Researcher: The target is a SET domain-containing protein-lysine N-methyltransferase, with this sequence: MDSSKIQLKKTKKYGLGVFASKPIKKGEVLAEFDGKIYDEDFEDWTTDLQNHTVQCGPERWRDSKGWARYFNHSCEPNCGIRGLYKIVAMRDIKKGEHLTWDYEMTEKSDWWRMRCRCGSPLCRKRIGNFENLPEERRQSYRGFISWWLTHEKKVRK

The starting minibinder is: MSAEEIVLEWAKQQGFKVDGNIATNLKTGDRVRVYKVKFSPSKKDPDYRVIRTPVENEDGDIWPIVLKVKKSVSASSITSSQALDRPPRKQ

The predicted pose of the binder on its target:
């Protein structure tokens, strides 16, 4: 993981985001969710935890102590997920690009939905559940969808 | 008190004006709808019940709020570390 190629910036409209400070090659690991893992029995959720954890199983979410929590969603992302916790470049990325991933690469929930303002012509407007991701989009993300969604029957709880 | 009544009372404690199941932040004008949910027992604290309730704002965001409340319910026993008007992950 090489944080020398990423930079935290204020966006004009949406708060903090992560941007490429140098060119990044396809497949480079940019950040990782490395914090505490929470399950459905956790009762002391904060807004911060709810907003910054990634789903890693049917009833499991993981926090980040570092950069991963600041990556924003896009319906046309340049990053994806490898394994359960790694944010990786899906293509070569130029210096200055906003680094984003599609949150439906990890999320599958009926209790959570977020409006998307990414601006893409392919924007889904509302996102929150992998099951609603169109098949063509799922195919374009091959190799970059969280393992727990592609191997759900094999994921330990 | 019903689970909905407890959520709406908590919203008032957070500075919201409540009308039916709609809570309005008096400082910003932001509005959220509170859905009806049921109590569940706390698996951690036997003297408590847990309320999990999805809320929805005017933009159509939905997220769960989790409240803990003592089984002998009063407004002073309601706790949460979440904000009613802070939807998840902004663009």
């Amino acid at each position: 993981m090489d944080s020398s190629k990423i930079q935290l910036k204020k966006t004009k409209k949406y708060g903090l985001g992560v941007f490429a400070s140098k060119p990044i090659k396809k497949g480079e690991v940019l950040a990782e969710f490395d914090g505490k893992i929470y399950d459905e029995d956790f009762e002391d959720w904060t807004t911060d935890l709810q907003n910054h954890t990634v789903q890693c199983g049917p009833e499991r979410w993981r926090d980040s102590k570092g950069w991963a929590r600041y990556f924003n969603h896009s319906c046309e992302p340049n990053c994806g997920i490898r394994g359960l916790y790694k944010i990786v470049a899906m293509r070569d990325i130029k210096k200055g690009e906003h680094l984003t991933w599609d949150y439906e690469m990890t999320e599958k929930s009926d209790w959570w939905r977020m409006r998307c303002r990414c601006g893409s012509p392919l924007c889904r407007k509302r996102i929150g559940n992998f099951e609603n991701l169109p098949e063509e989009r799922r195919q374009s993300y091959r190799g970059f969808i969280s393992w727990w969604l592609t191997h759900e029957k094999k994921v330990r709880k | 008190m019903s689970a909905e009544e407890i959520v709406l009372e908590w919203a008032k404690q957070q500075g919201f004006k409540v009308d039916g199941n709609i809570a309005t932040n008096l400082k910003t004008g932001d509005r959220v709808r509170v859905y009806k949910v049921k109590f569940s027992p706390s698996k951690k604290d036997p003297d408590y019940r847990v309320i999990r309730t999805p809320v929805e704002n005017e933009d159509g965001d939905i997220w769960p709020i989790v409240l803990k409340v003592k089984k002998s319910v009063s407004a002073s026993s309601i706790t949460s570390s979440q904000a009613l008007d802070r939807p998840p992950r902004k663009q």

Modeller: All the structures and effects we discuss come from computed predictions, not measurements.

Researcher: In which direction does changing the binder's lysine 43 to arginine and glycine 60 to alanine push predicted binding?

Modeller: Sharply downward, so the starting design remains the reference. There, loop residue Lys43 forms a salt bridge with target Asp41, and strand residue Gly60 hydrogen-bonds through its backbone to target Arg113. The variant has no reliable placement on the target. Arginine keeps the charge, which makes crowding at position 60 a suspect, but the substitutions cannot be separated.

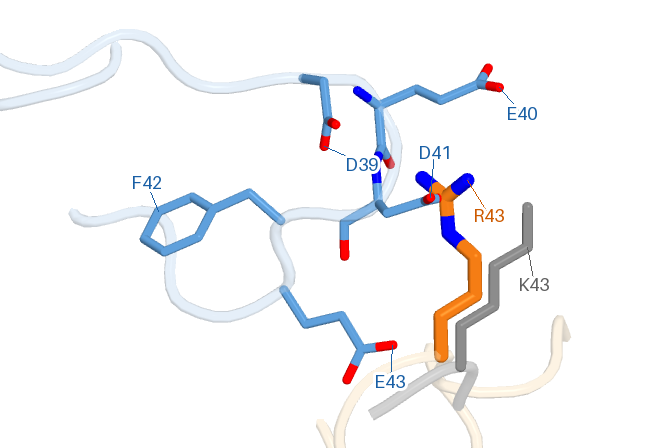
Lysine 43 to arginine near target Asp41 and Glu43, overlaid on the earlier pose, with the old side chain gray, the new one orange and target residues blue. Throughout, dashed lines are the polar contacts of just the one model drawn; the text counts only contacts that most of the models share.

Researcher: Does changing isoleucine 62 to leucine and glutamine 82 to methionine sacrifice binding strength?

Modeller: No, predicted strength improves, and this becomes the reference. Leu62 keeps the strand's backbone hydrogen bond with target Arg113 and its contact with target Trp111, and also reaches the neighbouring Trp112. In a binder loop, Met82 gives up glutamine's hydrogen bond to target Gln50 but still lies against target Trp45 and Thr46. Both nonpolar side chains plausibly suit these tryptophan surfaces, and either could account for the gain.

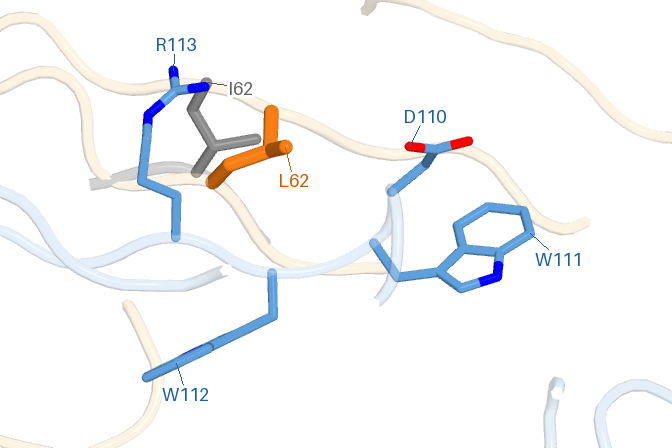
Isoleucine 62 to leucine beside target Trp111, Trp112 and Arg113.

Researcher: Hypothetically, would serine 81 to lysine make this binder worse at binding the target or better?

Modeller: Neither, by prediction, so the reference stays. Both side chains at this loop position rest against target Thr46, and the added charge finds no partner.

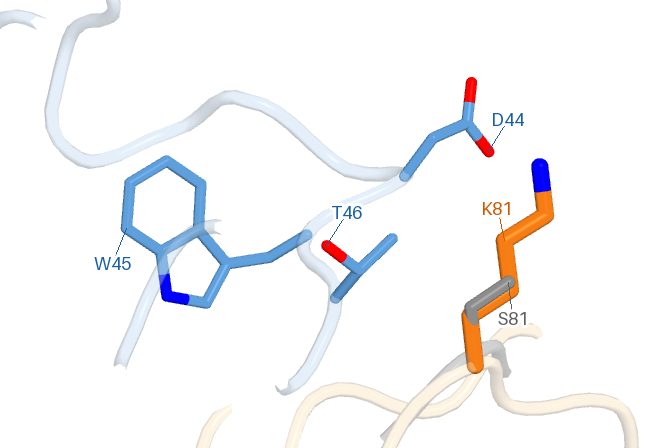
Serine 81 to lysine near target Asp44, Trp45 and Thr46.

Researcher: Predict the direction in which glycine 60 to glutamine, with methionine 82 to tryptophan, shifts affinity.

Modeller: Downward; affinity likely drops steeply, and the variant is set aside. The reference has Gly60 bonded to target Arg113 and Met82 against target Trp45 and Thr46, but no dependable complex emerges for the variant. Both substitutions add bulk, so either site may be overcrowded.

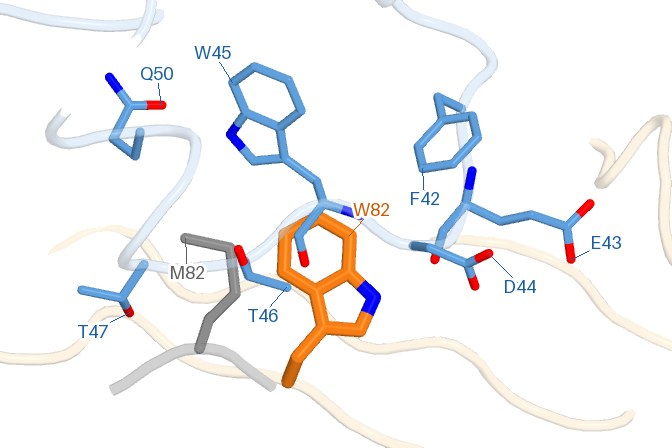
Methionine 82 to tryptophan near target Trp45, Thr46 and Gln50, overlaid on the earlier pose.

Researcher: Which way does glutamate 56 to glutamine push predicted binding?

Modeller: Downward, so Glu56 stays. From its binder strand it forms a salt bridge with target Arg113, whereas glutamine only grazes that residue. The two side chains are similar in size, which suggests that the negative charge is what matters.

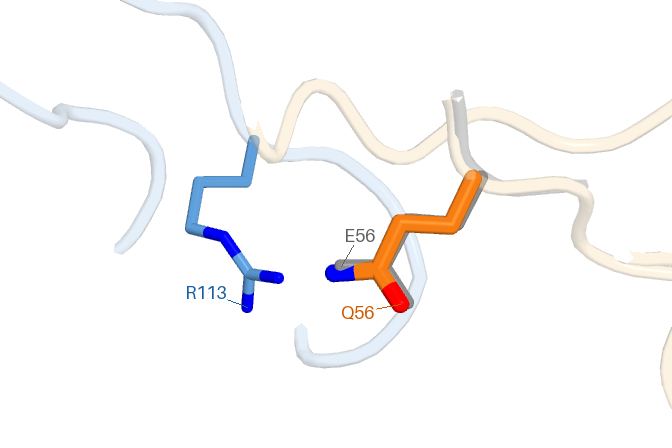
Glutamate 56 to glutamine beside target Arg113.

Researcher: Does combining serine 42 to histidine, glycine 60 to tyrosine and lysine 90 to serine cost binding strength?

Modeller: Yes, a great deal in the prediction, and none is kept. In the reference, loop residue Ser42 hydrogen-bonds to target Glu43, while Lys90, in the binder's tail, touches target Tyr103 and Trp112 and pairs with target Glu107. The variant's position is too uncertain to read contacts from. Alanine, glutamine and tyrosine at binder position 60 all accompany this result, hinting that the site needs glycine's small size or flexibility, though it never changes alone.

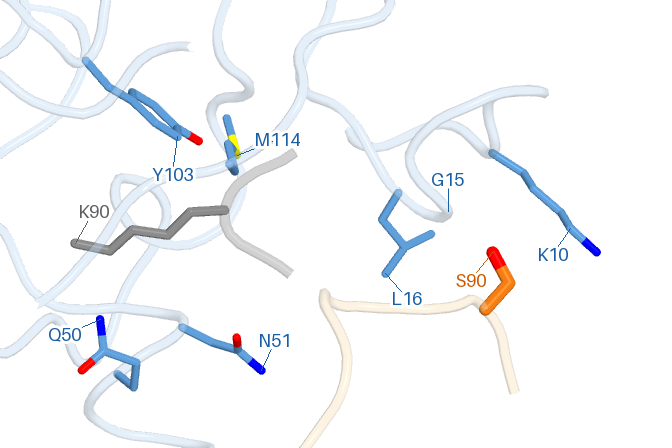
Lysine 90 to serine near target Asn51, Tyr103 and Met114, overlaid on the earlier pose.

Researcher: Would proline 54 to isoleucine make the binder worse or better?

Modeller: Better, as modelled, and this is the new reference. Both residues contact target Trp111 from a binder strand. Isoleucine favors strand geometry and restores the backbone NH that proline lacks, so it may steady the strand while offering the ring a nonpolar surface. Elsewhere, binder Arg52 and Pro64 regain hydrogen bonds to target Phe42 and Gln50 respectively, although binder Lys90 loses its salt bridge.

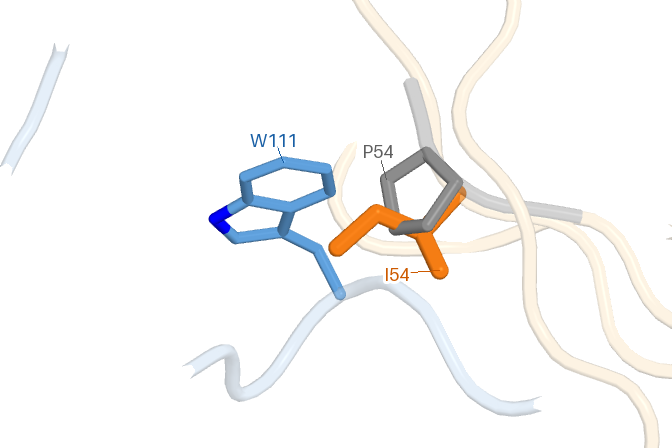
Proline 54 to isoleucine beside target Trp111.

Researcher: Predict how affinity shifts with threonine 53 to valine, aspartate 61 to serine and serine 81 to lysine.

Modeller: Downward; affinity likely drops, leaving the reference unchanged. Binder strand position 53 has no persistent target contact either way, and position 81 still touches target Thr46. On another strand, Asp61 hydrogen-bonds to the backbone of target Arg115, while Ser61 instead rests against target Met114. Nearby, binder Asp59 trades its salt bridge with target Arg115 for one with Arg117. Disturbing this acidic pair is a plausible cause, but it is not isolated.

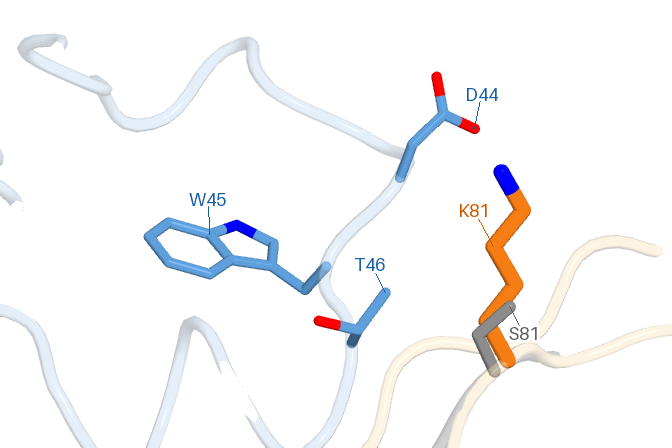
Serine 81 to lysine alongside target Asp44, Trp45 and Thr46.

Researcher: In which direction does serine 42 to lysine move predicted binding?

Modeller: Downward, so Ser42 is retained. Lysine exchanges serine's hydrogen bond to target Glu43 for salt bridges with target Glu40 and Asp41. However, the binder's adjacent Lys43 loses both its Asp41 salt bridge and its backbone hydrogen bond to that target glutamate. The new charge seems to displace an arrangement that already suits this acidic loop.

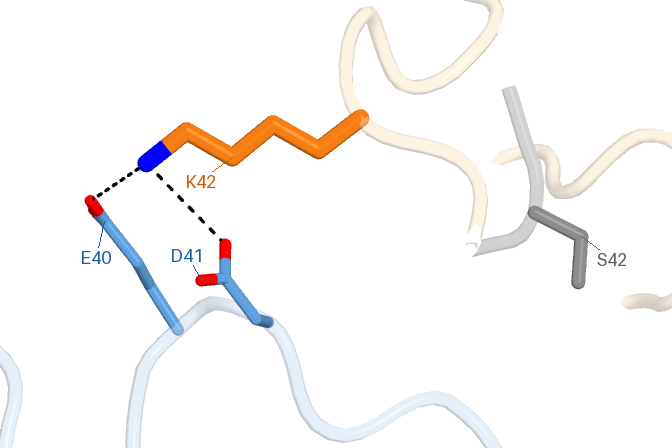
Serine 42 to lysine near target Glu40 and Asp41, with the old binder overlaid on the new pose.

Researcher: Do serine 42 to tryptophan and lysine 90 to glutamate sacrifice binding strength?

Modeller: Yes, predicted strength falls heavily, and both are discarded. In the reference, Ser42 bonds to target Glu43, and Lys90 now bonds to the backbone of target Asn51 while lying along target Tyr103 and Met114. The variant settles into no convincing arrangement. Tryptophan may be too large for the loop, and glutamate cannot donate lysine's hydrogen bond, so either could be responsible.

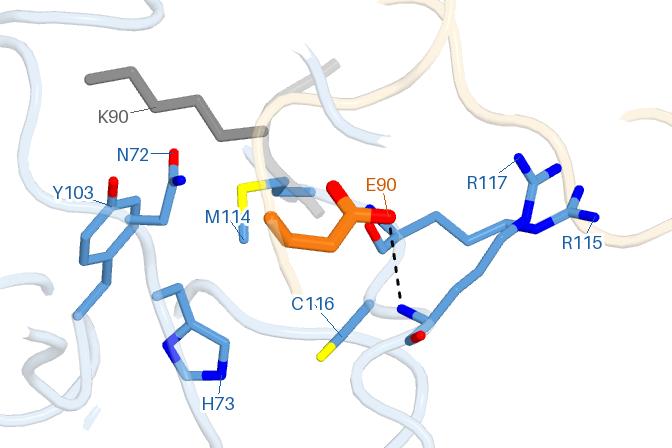
Lysine 90 to glutamate near target Tyr103, Met114 and Arg115.

Researcher: Hypothetically, would lysine 43 to arginine, leucine 62 to asparagine and methionine 82 to arginine make binding worse or better?

Modeller: Much worse in the prediction, so the reference holds. No trustworthy binding mode remains. Binder Leu62 and Met82 both cover target tryptophans, where polar replacements would probably fit poorly. Arginine at binder position 43, which faces target Asp41, appears in a second large drop, so it cannot be cleared either.

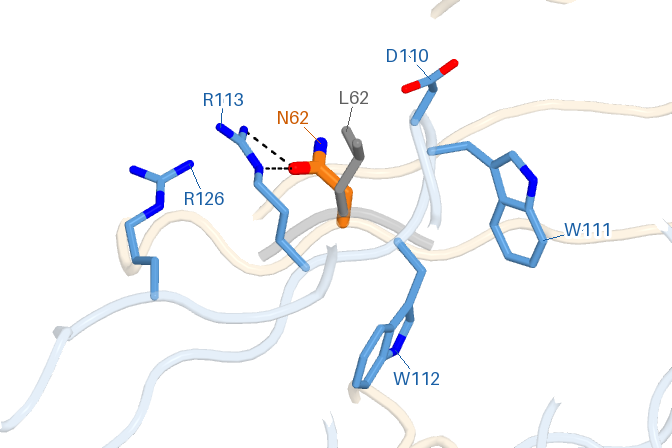
Leucine 62 to asparagine near target Trp111, Trp112 and Arg113.

Researcher: Predict the shift in affinity from lysine 68 to asparagine, methionine 82 to phenylalanine and lysine 90 to arginine.

Modeller: Downward; affinity likely drops a long way, and none is carried forward. Strand residue Lys68 forms salt bridges with target Glu43 and Asp44, but the shorter, neutral asparagine hardly reaches Glu43. Arg90 gives up lysine's contacts and just brushes target Asn72. Phe82 keeps methionine's partners, target Trp45, Thr46 and Gln50, so the two lost lysines are the likelier explanation.

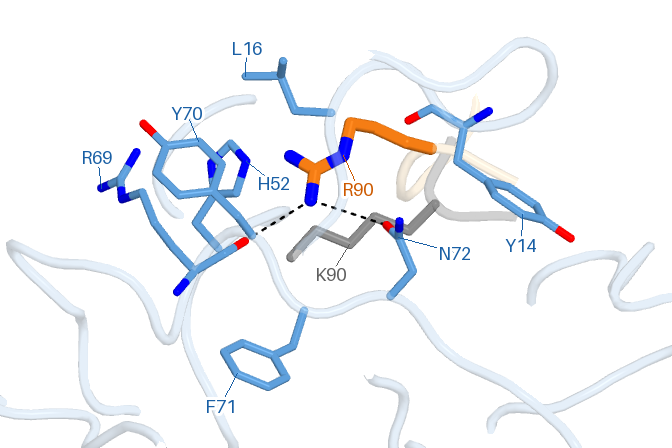
Lysine 90 to arginine near target Arg69, Tyr70 and Asn72.

Researcher: Where does serine 2 to threonine push predicted binding?

Modeller: Nowhere; it stays about level, and the reference is unchanged. Neither residue at this position, near the binder's N-terminus, makes lasting contact with the target.

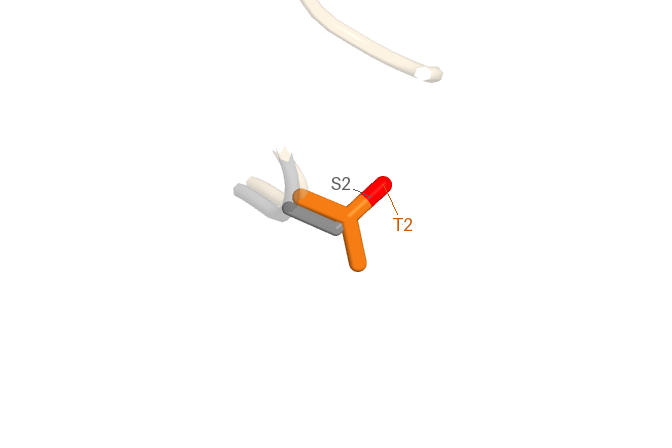
Serine 2 to threonine, with no target residue close enough to draw.

Researcher: Does changing serine 40 to arginine, valine 73 to leucine and serine 81 to lysine give up binding strength?

Modeller: No, predicted strength improves, and all three enter the reference. Strand residue Ser40 has no regular target partner, but the long, positive arginine reaches target Glu43 to form a salt bridge. Loop position 73 remains without a steady contact, and Lys81, which makes little difference alone, still touches target Thr46. Arg40 is the likeliest contributor, though it is not isolated. The gain comes despite binder Arg52 losing its hydrogen bonds to the backbone of target Glu40 and Phe42.

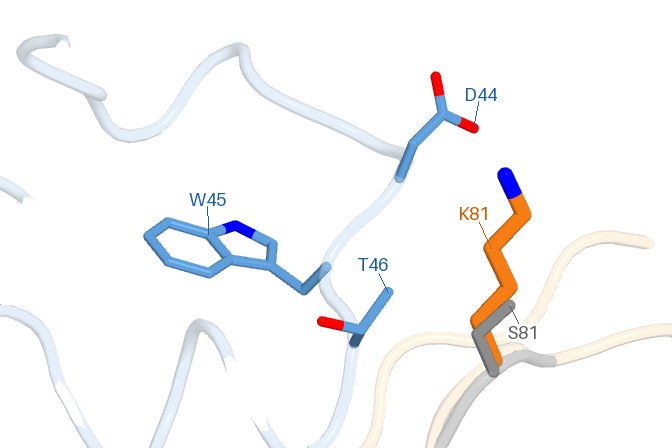
Serine 81 to lysine next to target Asp44, Trp45 and Thr46.

Researcher: Would glutamine 13 to leucine, threonine 53 to valine and aspartate 61 to serine make the binder worse or better?

Modeller: Worse, as modelled, so they are left out. Helix position 13 and strand position 53 have no consistent target contact before or after. Ser61 again swaps aspartate's hydrogen bond to target Arg115 for contact with target Met114, and binder Asp59 again loses its Arg115 salt bridge. The repetition points toward Asp61, but Val53 is present both times and could act indirectly.

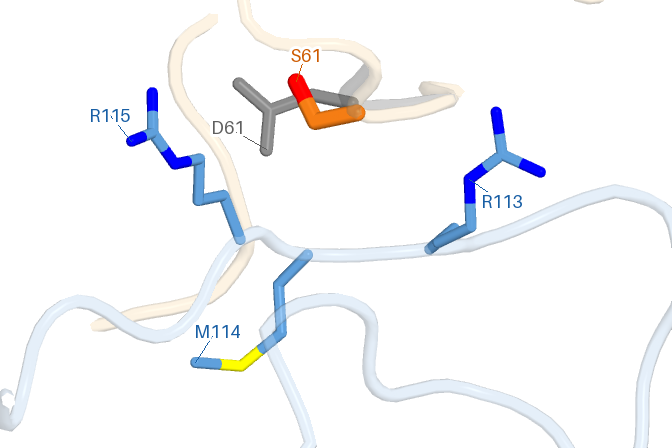
Aspartate 61 to serine beside target Arg113, Met114 and Arg115.

Researcher: Which design comes out best overall?

Modeller: The one that adds Arg40, Ile54, Leu62, Leu73, Lys81 and Met82 to the starting binder. It is predicted to bind far better than the start, with a confidently modelled interface: MSAEEIVLEWAKQQGFKVDGNIATNLKTGDRVRVYKVKFRPSKKDPDYRVIRTIVENEDGDLWPIVLKVKKSLSASSITSKMALDRPPRKQ

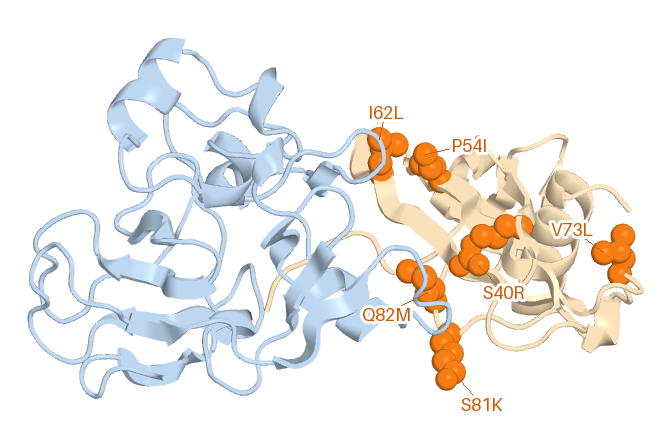
The final complex, with the target pale blue, the binder pale orange and side chains that differ from the start as orange spheres.

Researcher: What does this target want from a binder?

Modeller: The predictions favor opposite charges at two sites, with nonpolar cover on the tryptophans. The target's acidic loop from Asp41 to Asp44 suits binder Arg40, Lys43, Lys44 and Lys68, with a small hydrogen-bonding Ser42 among them. Target Arg113 and Arg115 suit binder Glu56, Asp59 and Asp61, alongside backbone hydrogen bonds from Gly60 and Leu62. Binder Ile54 and Leu62 cover target Trp111, Met82 covers target Trp45, and Lys90 holds the tail against target Asn51 and Tyr103.

The clearest things to avoid in the binder are neutralizing Glu56 and putting lysine at position 42, since each lowers predicted binding alone. Combined substitutions also argue, less certainly, against any side chain at position 60, polar residues at 62 or 82, and replacing Asp61 or the lysines at 43, 68 and 90.